Biochemist: Our target is the flagellar basal-body rod protein FlgC from Oceanibacterium hippocampi: MNNVYDIARSGMAAATQRLTVSAGNVANINTSAPVERVGDEPDDVYRPRRVEQAPAAGGGVQTSVRLQDPPLIYGPDGTSAAGLRAYPNVDPVREAVDQMVAVSSYKANASVLAAQSKIDETLLDLKS

The starting design is an 88-residue minibinder: MKKKKGETMKLEQTQYDKDGNELQTETITVPEDYSLYEAFIKNKNKKFSIDVGDIIFEIEYDPKEGIATIKLYDNGELIDTTKQKRVD

Structure prediction before any mutation:
């Protein structure tokens, strides 16, 4: 049996992980590399990540991280041999929405934690 | 055909309250190539931050210790500190 503190903290941890992954995607959105041959994927372009979230046994959440699929998008580049340049497959609007959802989730779980702590504090102050 | 996909590693994540009290430690599974160094340090930044509504997210990475420190501020007030490090 998981208590309310553990469940709320797991939700806060999941939200922090979502923010960290999204922050990394945004920080690297402007990386790119020319494509040397048609069909090649350059190794030196940042590959964005996504957080997957599932219910944990006993309550709360667990997270894992995996690569965005597809990881790269391509645009024209007349200076490359293949005429293409690879960019991270990052949608800044999607990242902003994901960040706002993560913050909202964090705040909801933090409120549960604070409320439970207040209840426990009141119970420990049994004076009458 | 690509090899080595699906490899993962473990990060230990410790949460602290605004006063620095340790709240919880848990383990998170991430891809083997998940690198906070590549995400944040390659740009020569010791600290990276974004604003999300009234929350400021801040992350610093210490390459000597291999520890990322994540701080959340609500209207300028620190409300959470989380540290992540690889454990396997």
């Amino acid at each position: 049996m998981n208590n309310v503190y553990d469940i709320a903290r797991s939700g806060m941890a999941a939200a922090t992980q979502r923010l960290t992954v999204s922050a990394g995607n945004v920080a690297n959105i402007n990386t790119s590399a020319p494509v040397e041959r048609v069909g090649d994927e350059p190794d030196d372009v940042y590959r964005p990540r996504r957080v997957e979230q599932a219910p944990a046994a006993g309550g709360g959440v667990q997270t894992s991280v995996r690569l965005q699929d597809p990881p790269l998008i391509y645009g024209p580049d007349g200076t490359s041999a293949a005429g293409l340049r690879a960019y991270p497959n990052v949608d800044p609007v999607r990242e902003a929405v994901d960040q706002m959802v993560a913050v909202s989730s964090y705040k909801a779980n933090a409120s549960v934690l604070a409320a439970q702590s207040k209840i426990d504090e009141t119970l420990l102050d049994l004076k009458s | 055909m690509k090899k080595k996909k699906g490899e993962t590693m473990k990060l230990e994540q410790t949460q602290y309250d605004k006063d620095g009290n340790e709240l919880q430690t848990e383990t998170i599974t991430v891809p083997e190539d998940y690198s906070l160094y590549e995400a944040f340090i390659k740009n020569k930044n010791k600290k990276f931050s974004i604003d999300v509504g009234d929350i400021i997210f801040e992350i610093e990475y210490d390459p000597k210790e291999g520890i990322a420190t994540i701080k959340l501020y609500d209207n300028g007030e620190l409300i959470d500190t989380t540290k992540q490090k690889r454990v396997d």

Where does it sit?

Structural biologist: Mostly along the target's helices, covering Ala13, Leu19, Thr20, Ala23, Val103 and Tyr106, with Arg9 and Lys107 at the edges. It also reaches target strand residues Arg49 and Val65. All structures and outcomes here are computed predictions, unverified by measurement.

Biochemist: Is the effect of L23D with Q24Y on affinity positive, negative or null?

Structural biologist: Strongly negative, by prediction. Binder Leu23 and Gln24 originally rest against target Arg9. The variant cannot be placed reliably, so I can't say which substitution is responsible.

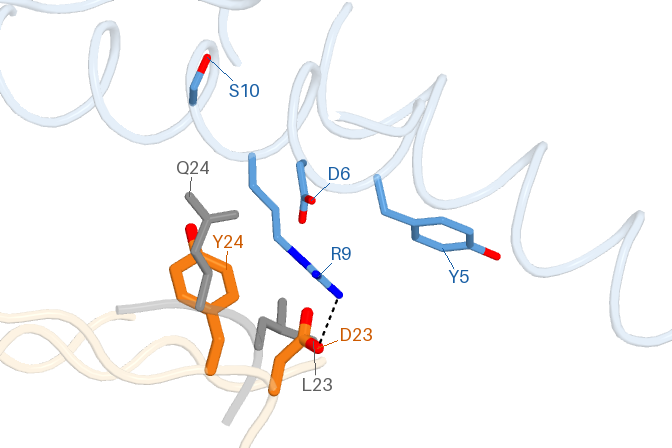
L23D and Q24Y near target Asp6, Arg9 and Ser10, with old side chains gray, new ones orange and target residues blue. The close-ups each come from a single predicted structure, whose polar contacts are dashed; the text counts only contacts that most of the models share.

Biochemist: Do P31F, V52I, I70Y and D80W make a better or a worse binder?

Structural biologist: A much worse one in the model, with no dependable pose. The original residues touch target Val65, Val103, Thr16 and Tyr106, respectively. Every replacement is larger, so crowding is plausible.

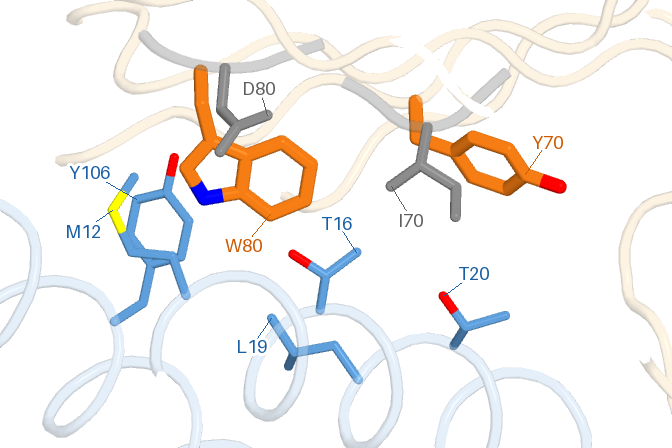
D80W and I70Y near target Thr16, Leu19 and Tyr106.

Biochemist: Is the variant with L36H and L72Y tighter or looser?

Structural biologist: Predicted to be far looser, its placement uncertain. Binder Leu36 and Leu72 lie against target Thr20 and Tyr106, where polar rings may fit less well than aliphatic side chains.

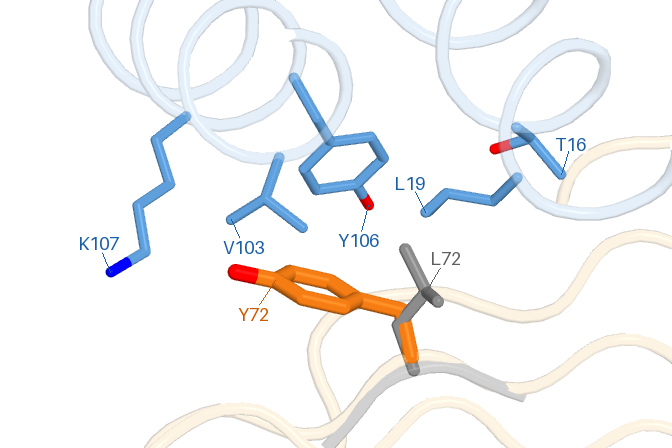
L72Y, overlaid on the starting pose, near target Leu19 and Tyr106.

Biochemist: What is the expected outcome of V30I with L72T?

Structural biologist: Likely much impaired, without a convincing complex. Binder Val30 normally meets target Val65. A short, polar Thr72 might cover target Tyr106 poorly, though its effect isn't isolated.

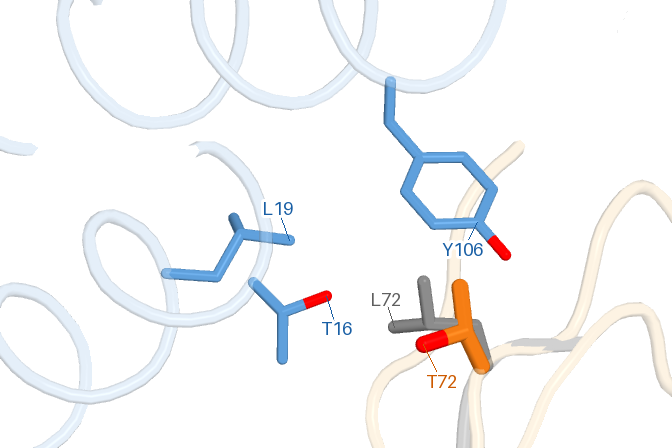
L72T, overlaid on the starting pose, near target Thr16, Leu19 and Tyr106.

Biochemist: How do E38R and F48Y affect affinity?

Structural biologist: Very negatively, the model suggests. Beforehand, binder Glu38 grazes target Asn28, and binder Phe48 covers target Ala23 and Ala27. No trustworthy pose remains to distinguish the charge reversal from the added hydroxyl.

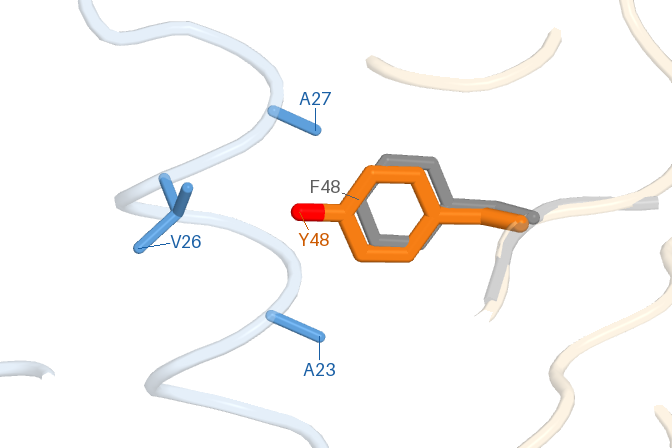
F48Y near target Ala23, Val26 and Ala27.

Biochemist: Better or worse with Q15F and E26M?

Structural biologist: Predicted to be much worse. Both substitutions put hydrophobic groups where polar ones lay near target Ala13. The variant has no settled placement, so contacts don't explain the loss.

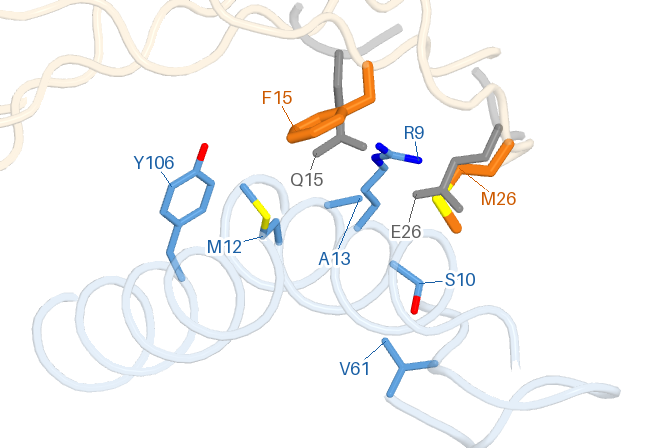
Q15F and E26M near target Arg9, Met12 and Ala13.

Biochemist: Do Q15I, D33P, S35N and D80L tighten or loosen binding?

Structural biologist: They are expected to loosen it greatly, leaving the pose unresolved. They remove the carboxylates that pair with target Arg49 and can hydrogen-bond to target Tyr106, which may contribute.

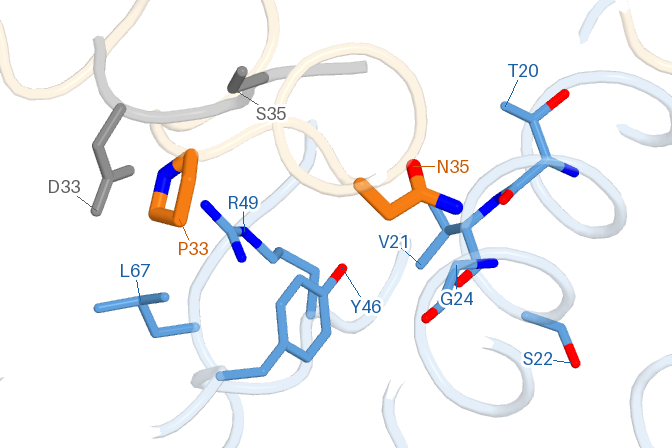
S35N and D33P, overlaid on the starting pose, near target Tyr46 and Arg49.

Biochemist: What should we expect from Q15K, Y34Q, L36I and E38A?

Structural biologist: Likely severe impairment, with no reliable docking. Binder Tyr34 spans target Val21, Arg49 and Val65, and glutamine may not replace that broad ring. Binder Lys15 could also repel target Arg9.

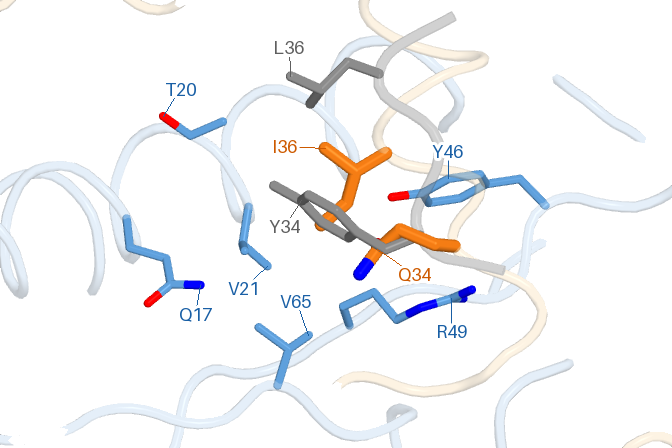
Y34Q and L36I near target Thr20, Val21, Arg49 and Val65.

Biochemist: Are D33N, I41V, F48Y and I55V together positive, negative or null?

Structural biologist: Negative, by prediction. Binder Asn33 hydrogen-bonds to target Arg49 but cannot form the salt bridge, and binder Val55 no longer reaches target Lys107. A backbone hydrogen bond to target Asn28 also goes. These losses seem likelier causes than binder Tyr48, which keeps the old contacts, or Val41, which has no steady ones.

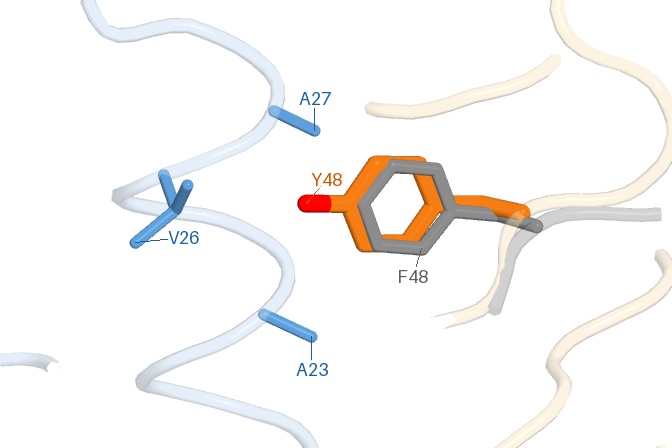
F48Y beside target Ala23, Val26 and Ala27.

Biochemist: Does pairing E26N with F48Y give a better or a worse binder?

Structural biologist: A better one in the model, and it becomes the template for subsequent substitutions. Binder Asn26 only brushes target Ala13, as glutamate did, while binder Tyr48 keeps target Ala27 but leaves Ala23. Binder Ile28 gains packing against target Gln17. These small shifts don't clearly explain the gain.

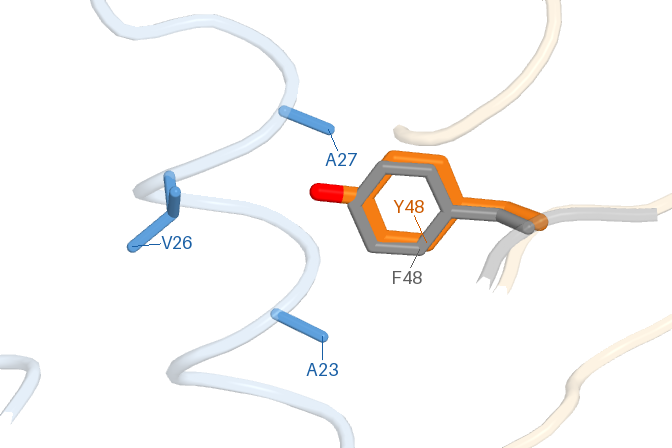
F48Y with target Ala23, Val26 and Ala27.

Biochemist: Against that template, is the Y34F, E38R, L72F and I79V variant tighter or looser?

Structural biologist: Far looser, as modelled, with no credible pose. Binder Leu72 and Ile79 both touch target Tyr106, so reshaping them may spoil that fit. Binder Tyr34 also loses its hydroxyl, and E38R again accompanies a large loss without being isolated.

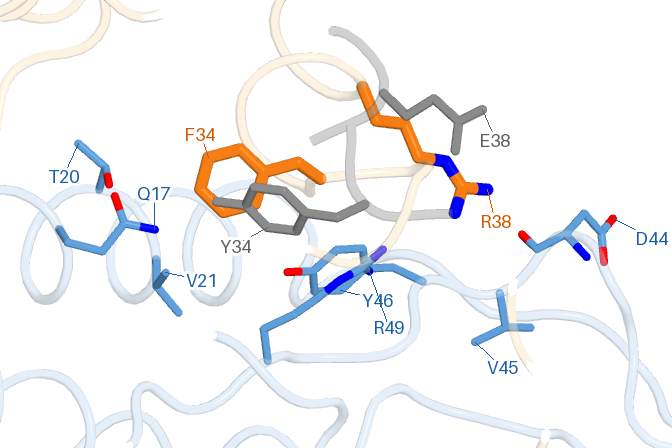
Y34F and E38R near target Val21, Tyr46 and Arg49.

Biochemist: Give me the expected outcome of Q24Y with I50M.

Structural biologist: Likely improved, and both join the template. Where glutamine met only target Arg9, binder Tyr24 lies across target Asp6, Arg9, Ser10 and Ala13, as a flat ring can along a helix. Binder Met50 keeps target Ala23 and adds Gln99. Hydrogen bonds also appear from binder Gln13 to target Ala13 and from binder Ile79's backbone to target Tyr106. In hindsight, L23D looks the likelier problem in the first variant.

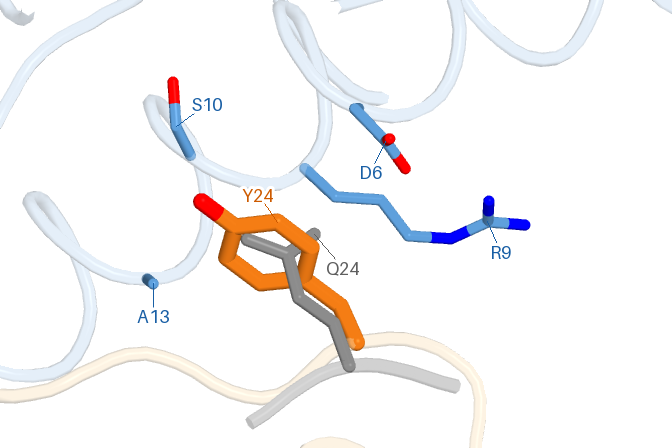
Q24Y near target Asp6, Arg9, Ser10 and Ala13.

Biochemist: Which way do Y24F, D33A, I55V and L72N move affinity?

Structural biologist: Sharply downward in the prediction, with placement in doubt. Binder Ala33 cannot form a salt bridge with target Arg49, and polar Asn72 replaces a binder leucine that touched target Leu19 and Tyr106. The missing hydroxyl at binder position 24 can't be judged separately.

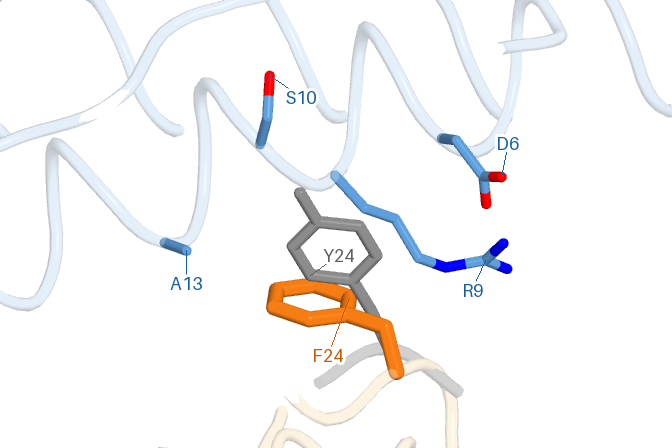
Y24F, overlaid on the template's pose, near target Asp6, Arg9 and Ser10.

Biochemist: Is the binder better or worse with E38A and L72I?

Structural biologist: Neither; predicted binding is comparable, and the template stays. Binder Ala38 still just skims target Asn28. Binder Ile72 keeps target Tyr106 but loses Leu19, and binder Ile79's hydrogen bond goes. A similar aliphatic residue seems tolerable here.

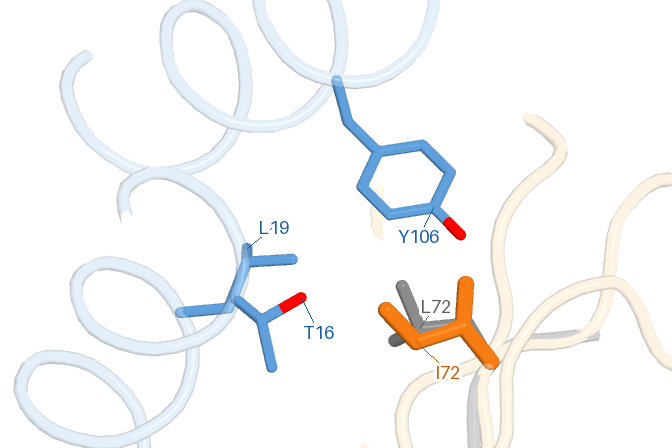
L72I near target Thr16, Leu19 and Tyr106.

Biochemist: Tighter or looser with Y34A and I55E?

Structural biologist: Much looser, by prediction, although binder Glu55 and Asp74 gain salt bridges to target Lys107. Binder Ala34 loses target Val65, and binder Asp33 loses its bridge to target Arg49. Perhaps the new ion pairs cannot repay removing a ring and placing a charge against target Val103.

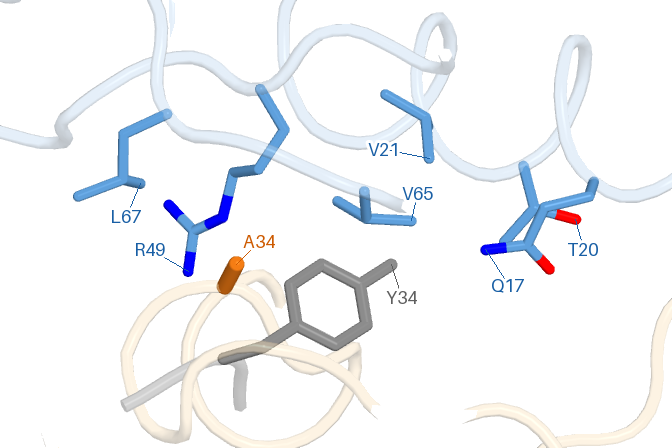
Y34A near target Val21, Arg49 and Val65.

Biochemist: What is the forecast for K5R, V30A, I55F and F57L?

Structural biologist: Likely improved, making this the template. Binder Phe55 keeps target Val103 and Lys107 and adds Leu19 and Tyr106, while the smaller binder Leu57 retains target Leu19 and Thr20 but loses Ala23. Moving the ring may fill this hydrophobic patch better. However, binder Arg5 also newly touches target Leu67 and Arg47, despite the like charge, and binder Ala30 still meets target Val65, so no single substitution earns the credit.

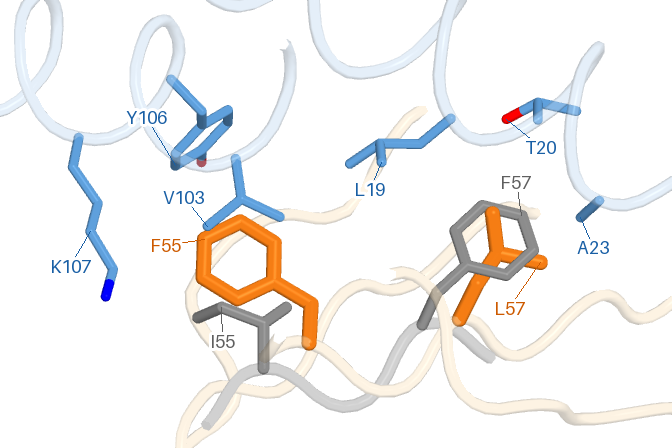
I55F and F57L near target Leu19, Thr20, Val103 and Tyr106.

Biochemist: Is Q15E with D33G positive, negative or null?

Structural biologist: Negative in the model. Binder Gln15's hydrogen bond to the backbone of target Arg9 disappears, plausibly because glutamate lacks the amide donor. Binder Gly33 also forfeits the salt bridge to target Arg49.

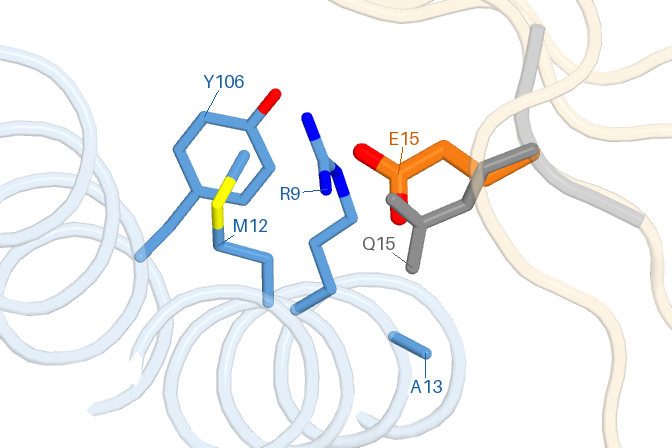
Q15E near target Arg9, Met12 and Ala13.

Biochemist: Would M50S and F55Y make it better or worse?

Structural biologist: Neither; expected binding is similar, so the template is unchanged. Binder Ser50 loses target Val26 and scarcely reaches Ala23, and binder Tyr55 loses target Leu19. New packing between binder Phe40 and target Thr20 may compensate.

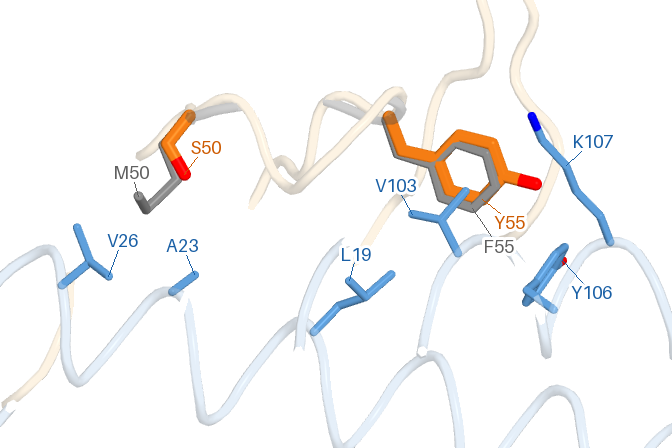
F55Y and M50S near target Leu19, Ala23, Val26 and Tyr106.

Biochemist: Is the A30F, L36I, F55Y and L57I variant tighter or looser?

Structural biologist: Predicted to be looser. Binder Phe30 keeps target Val65 and binder Ile57 adds target Ala23, but binder Ile36 leaves target Thr20 and binder Tyr55 again misses target Leu19. The hydrogen bond to target Arg9 and salt bridge to target Arg49 also vanish, suggesting that altered packing disturbs distant contacts.

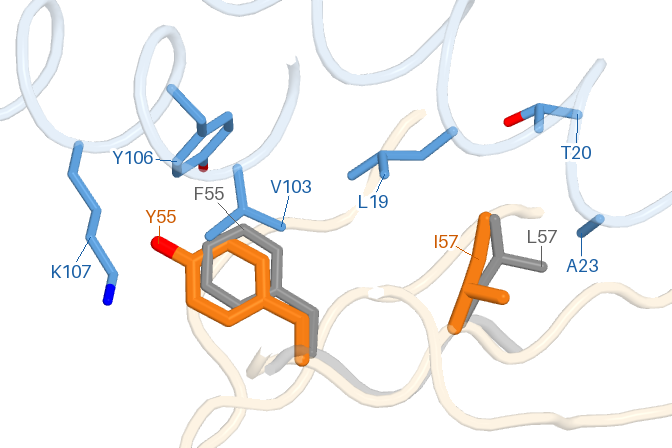
F55Y and L57I near target Leu19, Thr20, Ala23 and Tyr106.

Biochemist: Which design is best overall?

Structural biologist: The one carrying K5R, Q24Y, N26 from E26N, V30A, F48Y, I50M, I55F and F57L, predicted to bind far better than the start, with a confidently modelled interface: MKKKRGETMKLEQTQYDKDGNELYTNTITAPEDYSLYEAFIKNKNKKYSMDVGDFILEIEYDPKEGIATIKLYDNGELIDTTKQKRVD

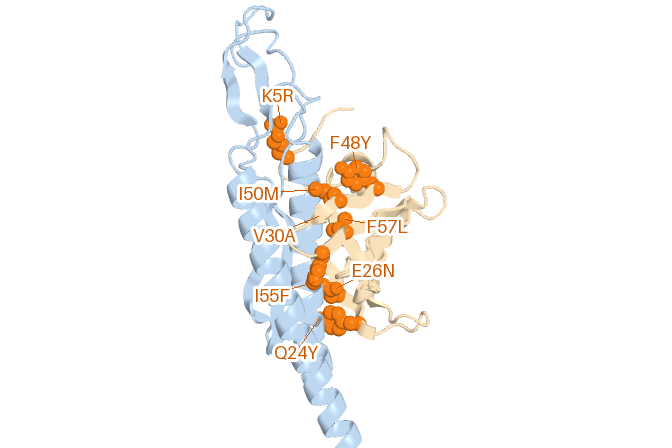
The final complex, with the target pale blue, the binder pale orange and side chains that differ from the start as orange spheres.

Biochemist: So what does this target want from a binder?

Structural biologist: The predictions favor broad, mostly hydrophobic coverage of its helices. That means tyrosine at binder position 24 along target Asp6 to Ala13, rings at 40 and 48 over target Ala27, and an aromatic at 55 against target Val103 and Tyr106. Leucines at binder positions 36, 57 and 72 cover target Leu19, Thr20 and Tyr106 between them. Toward the edges, they favor binder Tyr34 on target Val65, binder Asp33 paired with target Arg49, and hydrogen bonds from binder Gln15 and Asp80.

They disfavor variants that remove binder Asp33's charge or Tyr34's ring, put polar or aromatic residues at 72, or place a charge at 55. Because substitutions always come in groups here, each of these preferences remains an inference.